# A minibinder against nitrogen fixation protein NifU

The surface of NifU covered by this 93-residue minibinder was largely helical, mixing acidic side chains with nonpolar ones. All structures and binding outcomes here came from computation, and none was measured.

Target sequence: MDMYAETILEHYRHPHNHGKLAGNVEHRESNPLCGDVITIYLMIENNKVKDVKFVGKGCAISQAATSLLTDEIKGKSLDEIKNLDKQFALELLGVEISAARMKCALLGIKALKLTVYDYLTRQDKTLKEKEFEVEDA

Starting binder: SEEEDEKILRILEERPEEVRELIRRLKRENRRERRERGEDEEDLSEESLRRRRVSLWTDTVRELRRRLGRPDLFGRRAQEYIVRLIDEVLREQ

This is the structural model for those sequences.
Amino acid sequence: MDMYAETILEHYRHPHNHGKLAGNVEHRESNPLCGDVITIYLMIENNKVKDVKFVGKGCAISQAATSLLTDEIKGKSLDEIKNLDKQFALELLGVEISAARMKCALLGIKALKLTVYDYLTRQDKTLKEKEFEVEDA
Amino acid sequence: SEEEDEKILRILEERPEEVRELIRRLKRENRRERRERGEDEEDLSEESLRRRRVSLWTDTVRELRRRLGRPDLFGRRAQEYIVRLIDEVLREQ
Repeated sequence: MDMYAETILEHYRHPHNHGKLAGNVEHRESNPLCGDVITIYLMIENNKVKDVKFVGKGCAISQAATSLLTDEIKGKSLDEIKNLDKQFALELLGVEISAARMKCALLGIKALKLTVYDYLTRQDKTLKEKEFEVEDA
Repeated sequence: SEEEDEKILRILEERPEEVRELIRRLKRENRRERRERGEDEEDLSEESLRRRRVSLWTDTVRELRRRLGRPDLFGRRAQEYIVRLIDEVLREQ
């Protein structure tokens, strides 16, 4: 029995942190290859994620990856989130991801980093949009 | 890699009681959280027990990755070993 696969099913069927949040920033991202959609909502206070929620639709991979991710980022500083990489997101899933499913698997972390970028752009204009997009797409 | 998976398995097998104690601590924390949410601890349905096992697995893997410096994915043998220890701890009830 593969516990990573069971974890994906659990987070797909019962996503953590699911819903909208009246926070201070949100960002919607979609994957044109499979039509998956994720919106991340953050409440950021003192340069840390105080709360996170998401809504979305799509395949089990994209939704479960986002659910798993939201559990990991509560309380993290924005710098910690900027430093999360593709490997972090893939390790949360724990299963091998084909090239065809890779954009689905990374949709949540991409949306998250762009949400942080949107916030930081309002606070500090020195942050470049490309740095977030290139590293995680 | 298979070589990295074998290294991880050996590390875990050399410290079985440390891994069990970690699992026991996480089980207690999860029980506390369920009680704080008002969940029925007497619910022994297949679904409830499955969800508790999955939650404990997830927390255990997260903590082991932290202690081991975020190693690659746990391979099949390491997974089976960790699952055996989790099931042993769950039966201590």

At the start, the binder's second helix lay along target Met3, Tyr4, Glu6, Thr7 and Glu10 and reached Glu72, while the following loop approached target Glu91. Each variant mutated the binder and was compared with the parent sequence, the best design up to that point.

## Tryptophan 57 to phenylalanine

Binder Trp57, in helix 2, rested against target Met3 and Tyr4. With phenylalanine there, predicted affinity fell. The variant could not be placed reliably on the target, leaving no contacts to explain the loss.

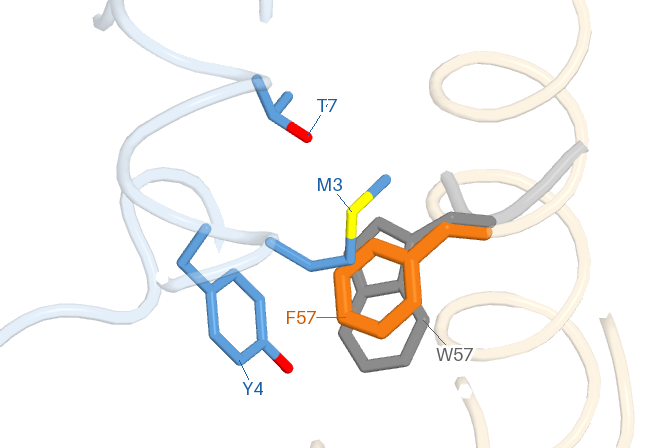
Trp57 to Phe beside target Met3, Tyr4 and Thr7, with the old side chain gray, the new one orange and target residues blue. In every panel, a dashed line is a polar contact in that particular model; some don't hold up in repeat predictions, and the text doesn't count them.

## Aspartate 72 to asparagine, arginine 77 to asparagine

The binder's loop residue Asp72 sat near the like charge of target Glu91, while Arg77 in helix 3 had no consistent contact. Predicted affinity rose sharply, and this variant became the parent sequence. Asn72 formed a backbone hydrogen bond to target Tyr4, and Asn77 stayed clear of the target. Relief of charge repulsion was a plausible cause, though neither mutation was tested alone.

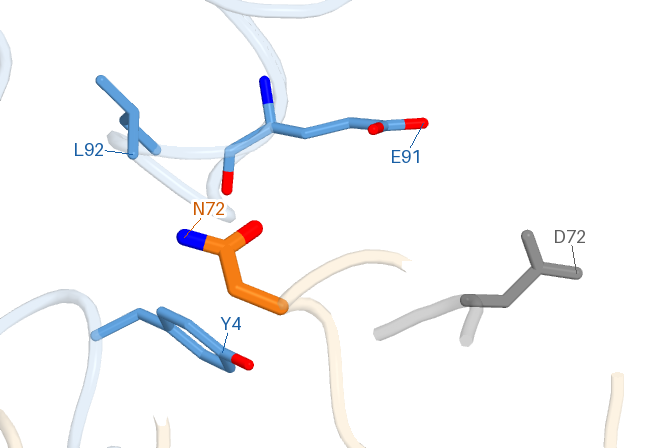
Asp72 to Asn near target Tyr4, Glu91 and Leu92, with the old binder overlaid on the new pose.

## Threonine 58 to tyrosine

Binder Thr58, in helix 2, only grazed target Thr7. The tyrosine variant was far superior by the score and became the parent sequence. Its ring lay against target Thr7, His11, His16, Leu68 and Asp71, with a hydrogen bond to Asp71. Tyrosine probably filled space that threonine could not reach while supplying a polar partner for the carboxylate.

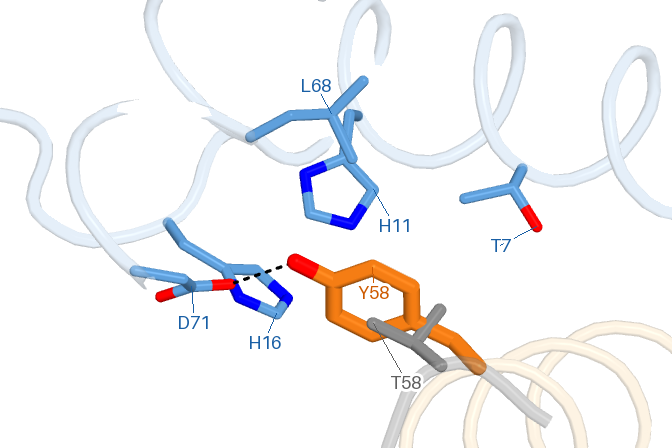
Thr58 to Tyr among target Thr7, His11, His16, Leu68 and Asp71.

## Tyrosine 58 to arginine, arginine 62 to valine

Binder Tyr58 occupied that site, and Arg62, further along helix 2, bridged to target Glu72 and hydrogen-bonded to the Asp71 backbone. Predicted affinity fell steeply. Arg58 touched target Thr7 and Leu68 and paired with Glu72, but missed both histidines and Asp71; Val62 made no lasting contact. The replacement salt bridge apparently could not offset the combined losses.

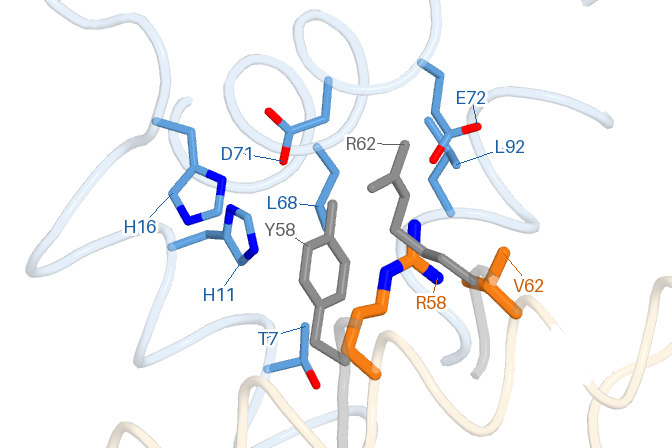
Tyr58 to Arg and Arg62 to Val near target Leu68, Asp71 and Glu72.

## Tryptophan 57 to phenylalanine, with Tyr58 and Asn72

Binder Trp57 still lay against target Met3 and Tyr4. This time phenylalanine left predicted affinity about level, and the parent sequence was kept. Phe57 retained both contacts, so a smaller ring seemed sufficient once the interface had more support elsewhere.

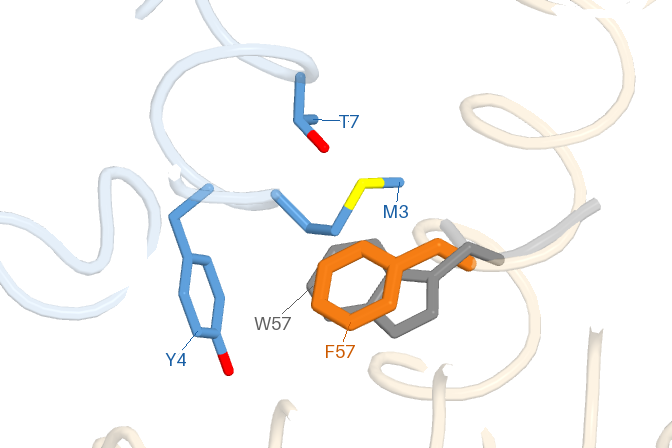
Trp57 to Phe beside target Met3, Tyr4 and Thr7.

## Arginine 53 to histidine, arginine 62 to lysine

Binder Arg53, in helix 2, brushed target Met3, while Arg62 engaged Asp71 and Glu72. The variant was comparable by the score and was not adopted. His53 remained marginal, and Lys62 kept the Glu72 salt bridge without the backbone hydrogen bond, suggesting that a long, positive side chain sufficed. Binder Tyr58 also traded the target histidines for Tyr4 and the Leu92 backbone.

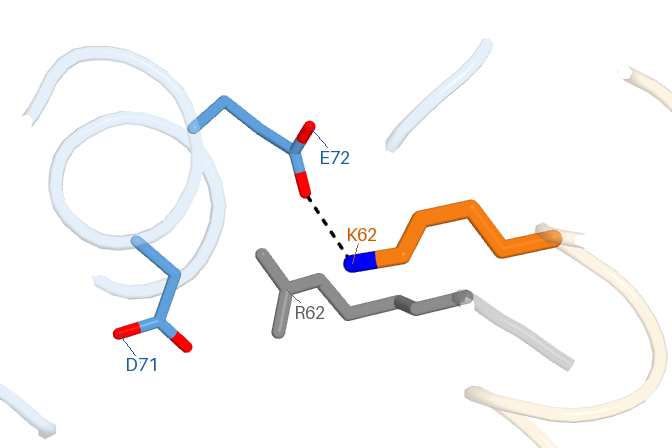
Arg62 to Lys beside target Asp71 and Glu72.

## Tryptophan 57 to valine

Binder Trp57 covered target Met3 and Tyr4. The valine variant was inferior by the score. It touched Met3 alone, probably being too short to span both residues as an aromatic ring could.

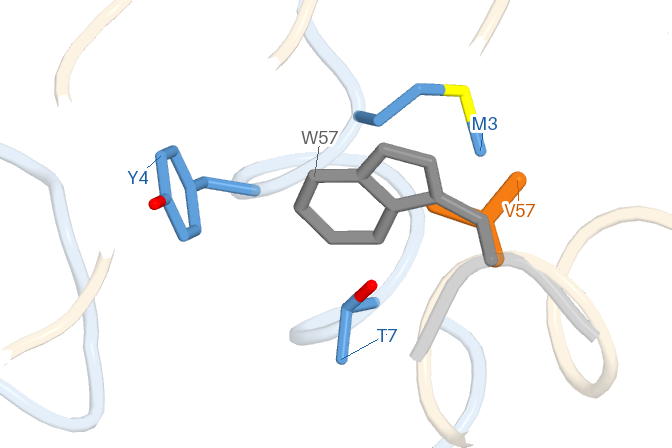
Trp57 to Val beside target Met3, Tyr4 and Thr7.

## Arginine 51 to lysine, tyrosine 58 to phenylalanine

Binder Arg51, in helix 2, leaned on target Glu10 and His14, forming a salt bridge with Glu10; Tyr58 hydrogen-bonded to target Asp71. Predicted affinity fell heavily, and no dependable pose emerged. Phenylalanine lacks the hydroxyl and lysine offers fewer hydrogen-bond donors than arginine, so either conservative change might have been responsible.

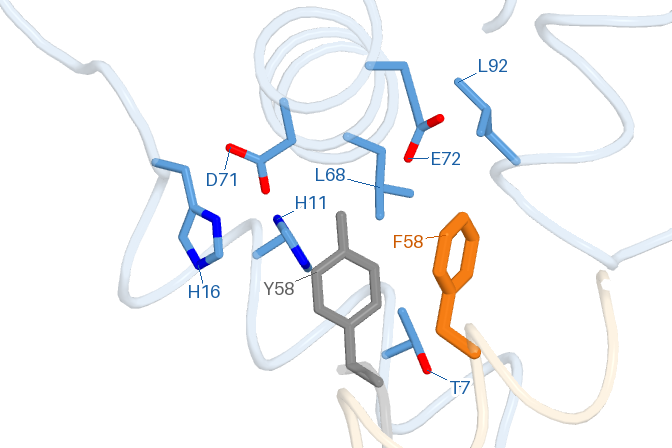
Tyr58 to Phe near target Thr7, His11, His16, Leu68 and Asp71.

## Valine 83 to serine

Binder Val83, in helix 3, sat against target Met3. Predicted affinity hardly moved, and the parent sequence stood. Ser83 only skimmed Met3, hinting that this contact mattered little. However, binder Tyr58 also shifted toward target Tyr4 and Leu92, and binder Arg65 paired with target Glu91, which may have compensated.

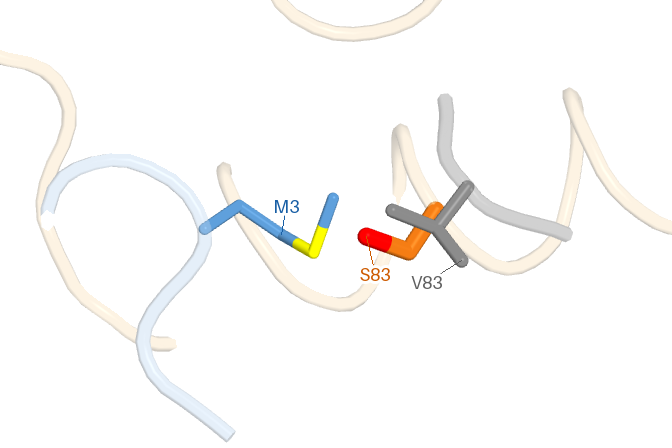
Val83 to Ser beside target Met3.

## Arginine 62 to asparagine

Binder Arg62 held target Glu72 and the Asp71 backbone. The asparagine variant was far inferior by the score and had no reliable pose. Since lysine had been tolerated, the likely problem was the loss of positive charge and reach.

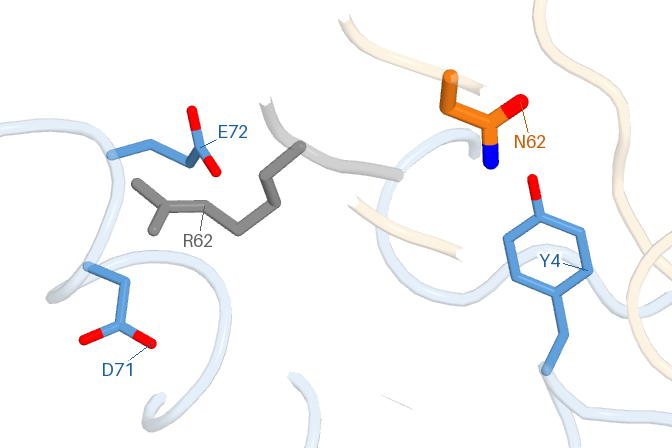
Arg62 to Asn near target Tyr4, Asp71 and Glu72, with the variant overlaid on the earlier pose.

## Arginine 53 to lysine

Binder Arg53 made only glancing contact with target Met3. Lysine was about equal by the score and was not retained. Its contact was just as faint, consistent with a permissive position at the edge of the interface.

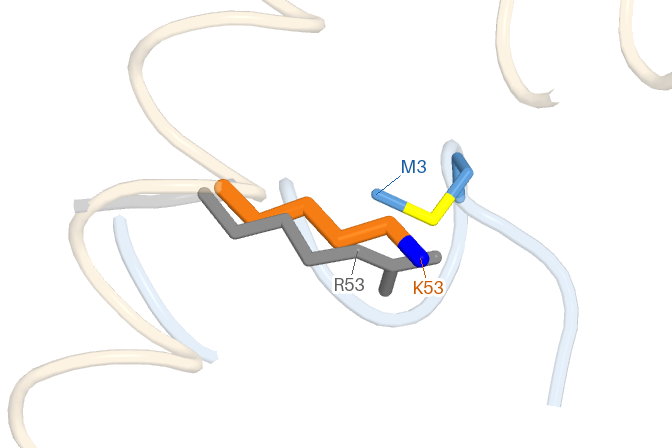
Arg53 to Lys beside target Met3.

## Arginine 50 to glutamate, arginine 51 to glutamate

In helix 2, binder Arg50 paired with target Glu6 and Glu10, despite nearby target Arg13, and Arg51 also paired with Glu10. Predicted affinity fell a long way, with no trustworthy pose. Reversing both charges presumably turned attraction to this acidic patch into repulsion.

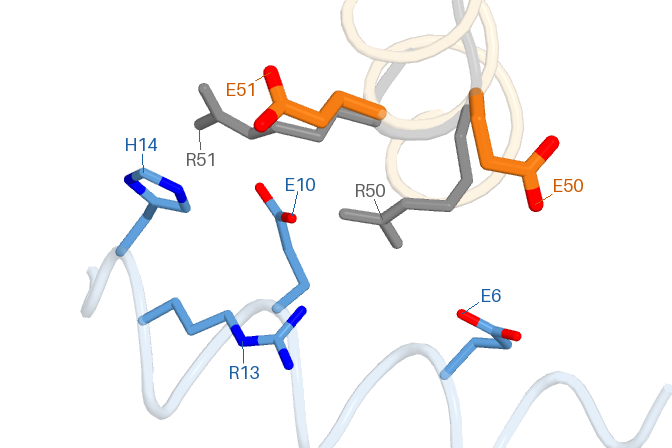
Arg50 and Arg51 to Glu near target Glu6, Glu10, Arg13 and His14, with the variant overlaid on the earlier pose.

## Arginine 50 to asparagine, tyrosine 58 to lysine

Binder Arg50 bridged target Glu6 and Glu10, and Tyr58 filled the site between target Thr7 and Asp71. By the score, this variant was far inferior. Asn50 scarcely reached Glu10, while Lys58 touched target Leu68 and paired with Glu72. Lost salt bridges and lost ring contacts could both have contributed.

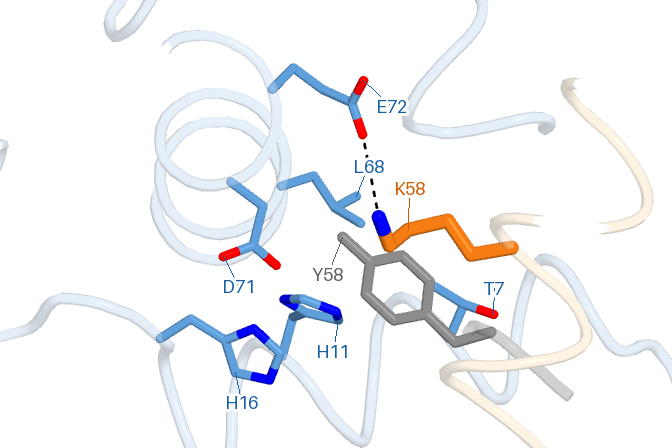
Tyr58 to Lys near target Thr7, Leu68, Asp71 and Glu72.

## Serine 55 to phenylalanine

Binder Ser55, in helix 2, lightly touched target Glu10. With phenylalanine, predicted affinity fell. The ring contacted target Glu10, His11, His14 and His16, but binder Arg51 gave up its Glu10 salt bridge and hydrogen-bonded to His14 instead. The added bulk may have disrupted a pairing worth more than the new contacts.

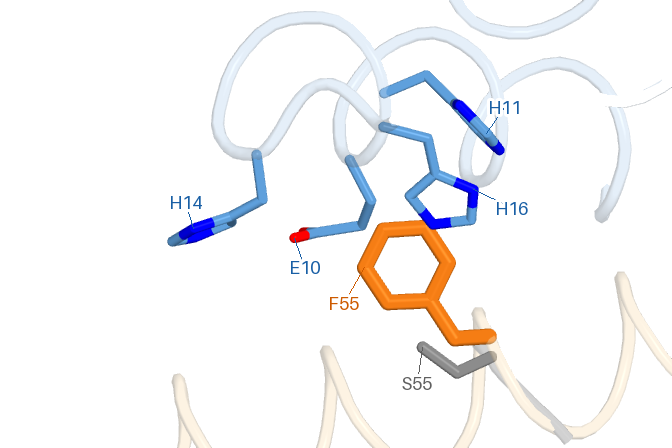
Ser55 to Phe among target Glu10, His11, His14 and His16.

## Proline 16 to glutamate, phenylalanine 74 to threonine

Binder Pro16, in helix 1, had no regular target contact, and the loop residue Phe74 made a backbone hydrogen bond to target Tyr4. Predicted affinity rose, making this variant the parent sequence. Glu16 stayed off the interface, while Thr74 nestled against target Tyr4 and Gly94. Binder Leu73 took over the backbone hydrogen bond, and binder Arg65 and Arg70 paired with target Glu91. The loop may have settled better, although the two mutations' effects could not be separated.

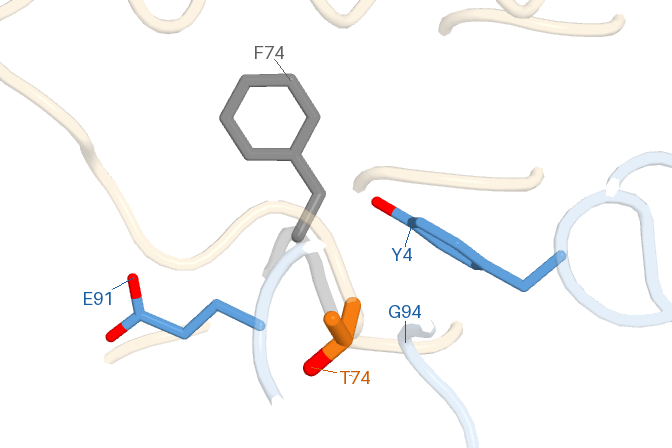
Phe74 to Thr near target Tyr4, Glu91 and Gly94, with the old binder overlaid on the new pose.

## Tyrosine 58 to threonine, arginine 70 to leucine

Binder Tyr58 spanned target Thr7, His11, His16, Leu68 and Asp71, while Arg70, in the loop, lay on target Phe88 and paired with Glu91. Predicted affinity fell sharply. Thr58 just grazed Thr7 and Leu68, and Leu70 had no stable contact. Vacating the tyrosine site probably hurt, given the earlier gain from filling it, and the lost salt bridge may have added to the cost.

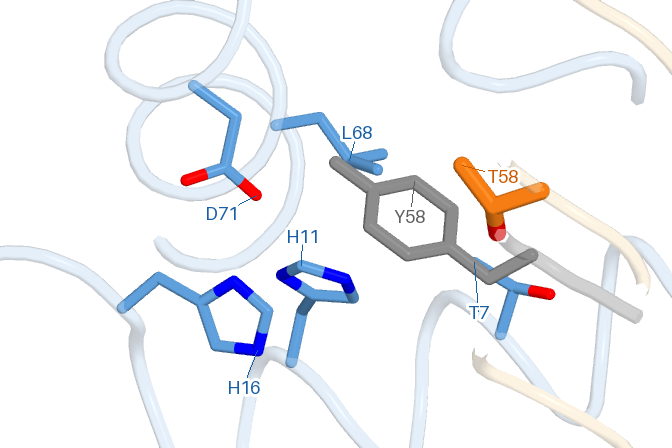
Tyr58 to Thr among target Thr7, His11, His16, Leu68 and Asp71.

## The final design

The best design carried Glu16, Tyr58, Asn72, Thr74 and Asn77. It was far superior to the starting binder by the score, with a confidently modelled interface.

Final binder: SEEEDEKILRILEEREEEVRELIRRLKRENRRERRERGEDEEDLSEESLRRRRVSLWYDTVRELRRRLGRPNLTGRNAQEYIVRLIDEVLREQ

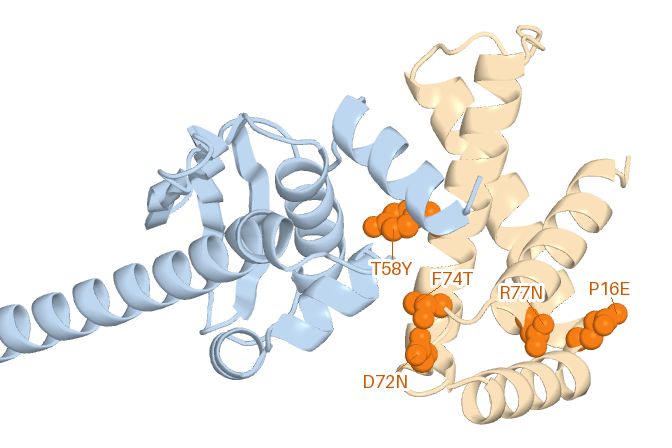
The whole final complex, with the target pale blue, the binder pale orange and side chains differing from the start as orange spheres.

## What the predictions favored

The predictions favored tyrosine at binder position 58, reaching target His11, His16 and Leu68 and hydrogen-bonding to Asp71. Every variant replacing it fared far worse, though each carried a second mutation. Position 57 suited an aromatic ring over target Met3 and Tyr4, with tryptophan the safer choice.

Positive binder side chains matched the target's acids: arginines 50 and 51 at Glu6 and Glu10, arginine or lysine 62 at Glu72, and arginines 65 and 70 near Glu91. The favored loop had neutral Asn72 and small Thr74, with its backbone bonded to target Tyr4. Binder positions 53 and 83 tolerated the changes tried.

The predictions argued against acidic residues facing the target's glutamates, short neutral side chains at binder position 62, valine at 57 and a bulky ring at 55.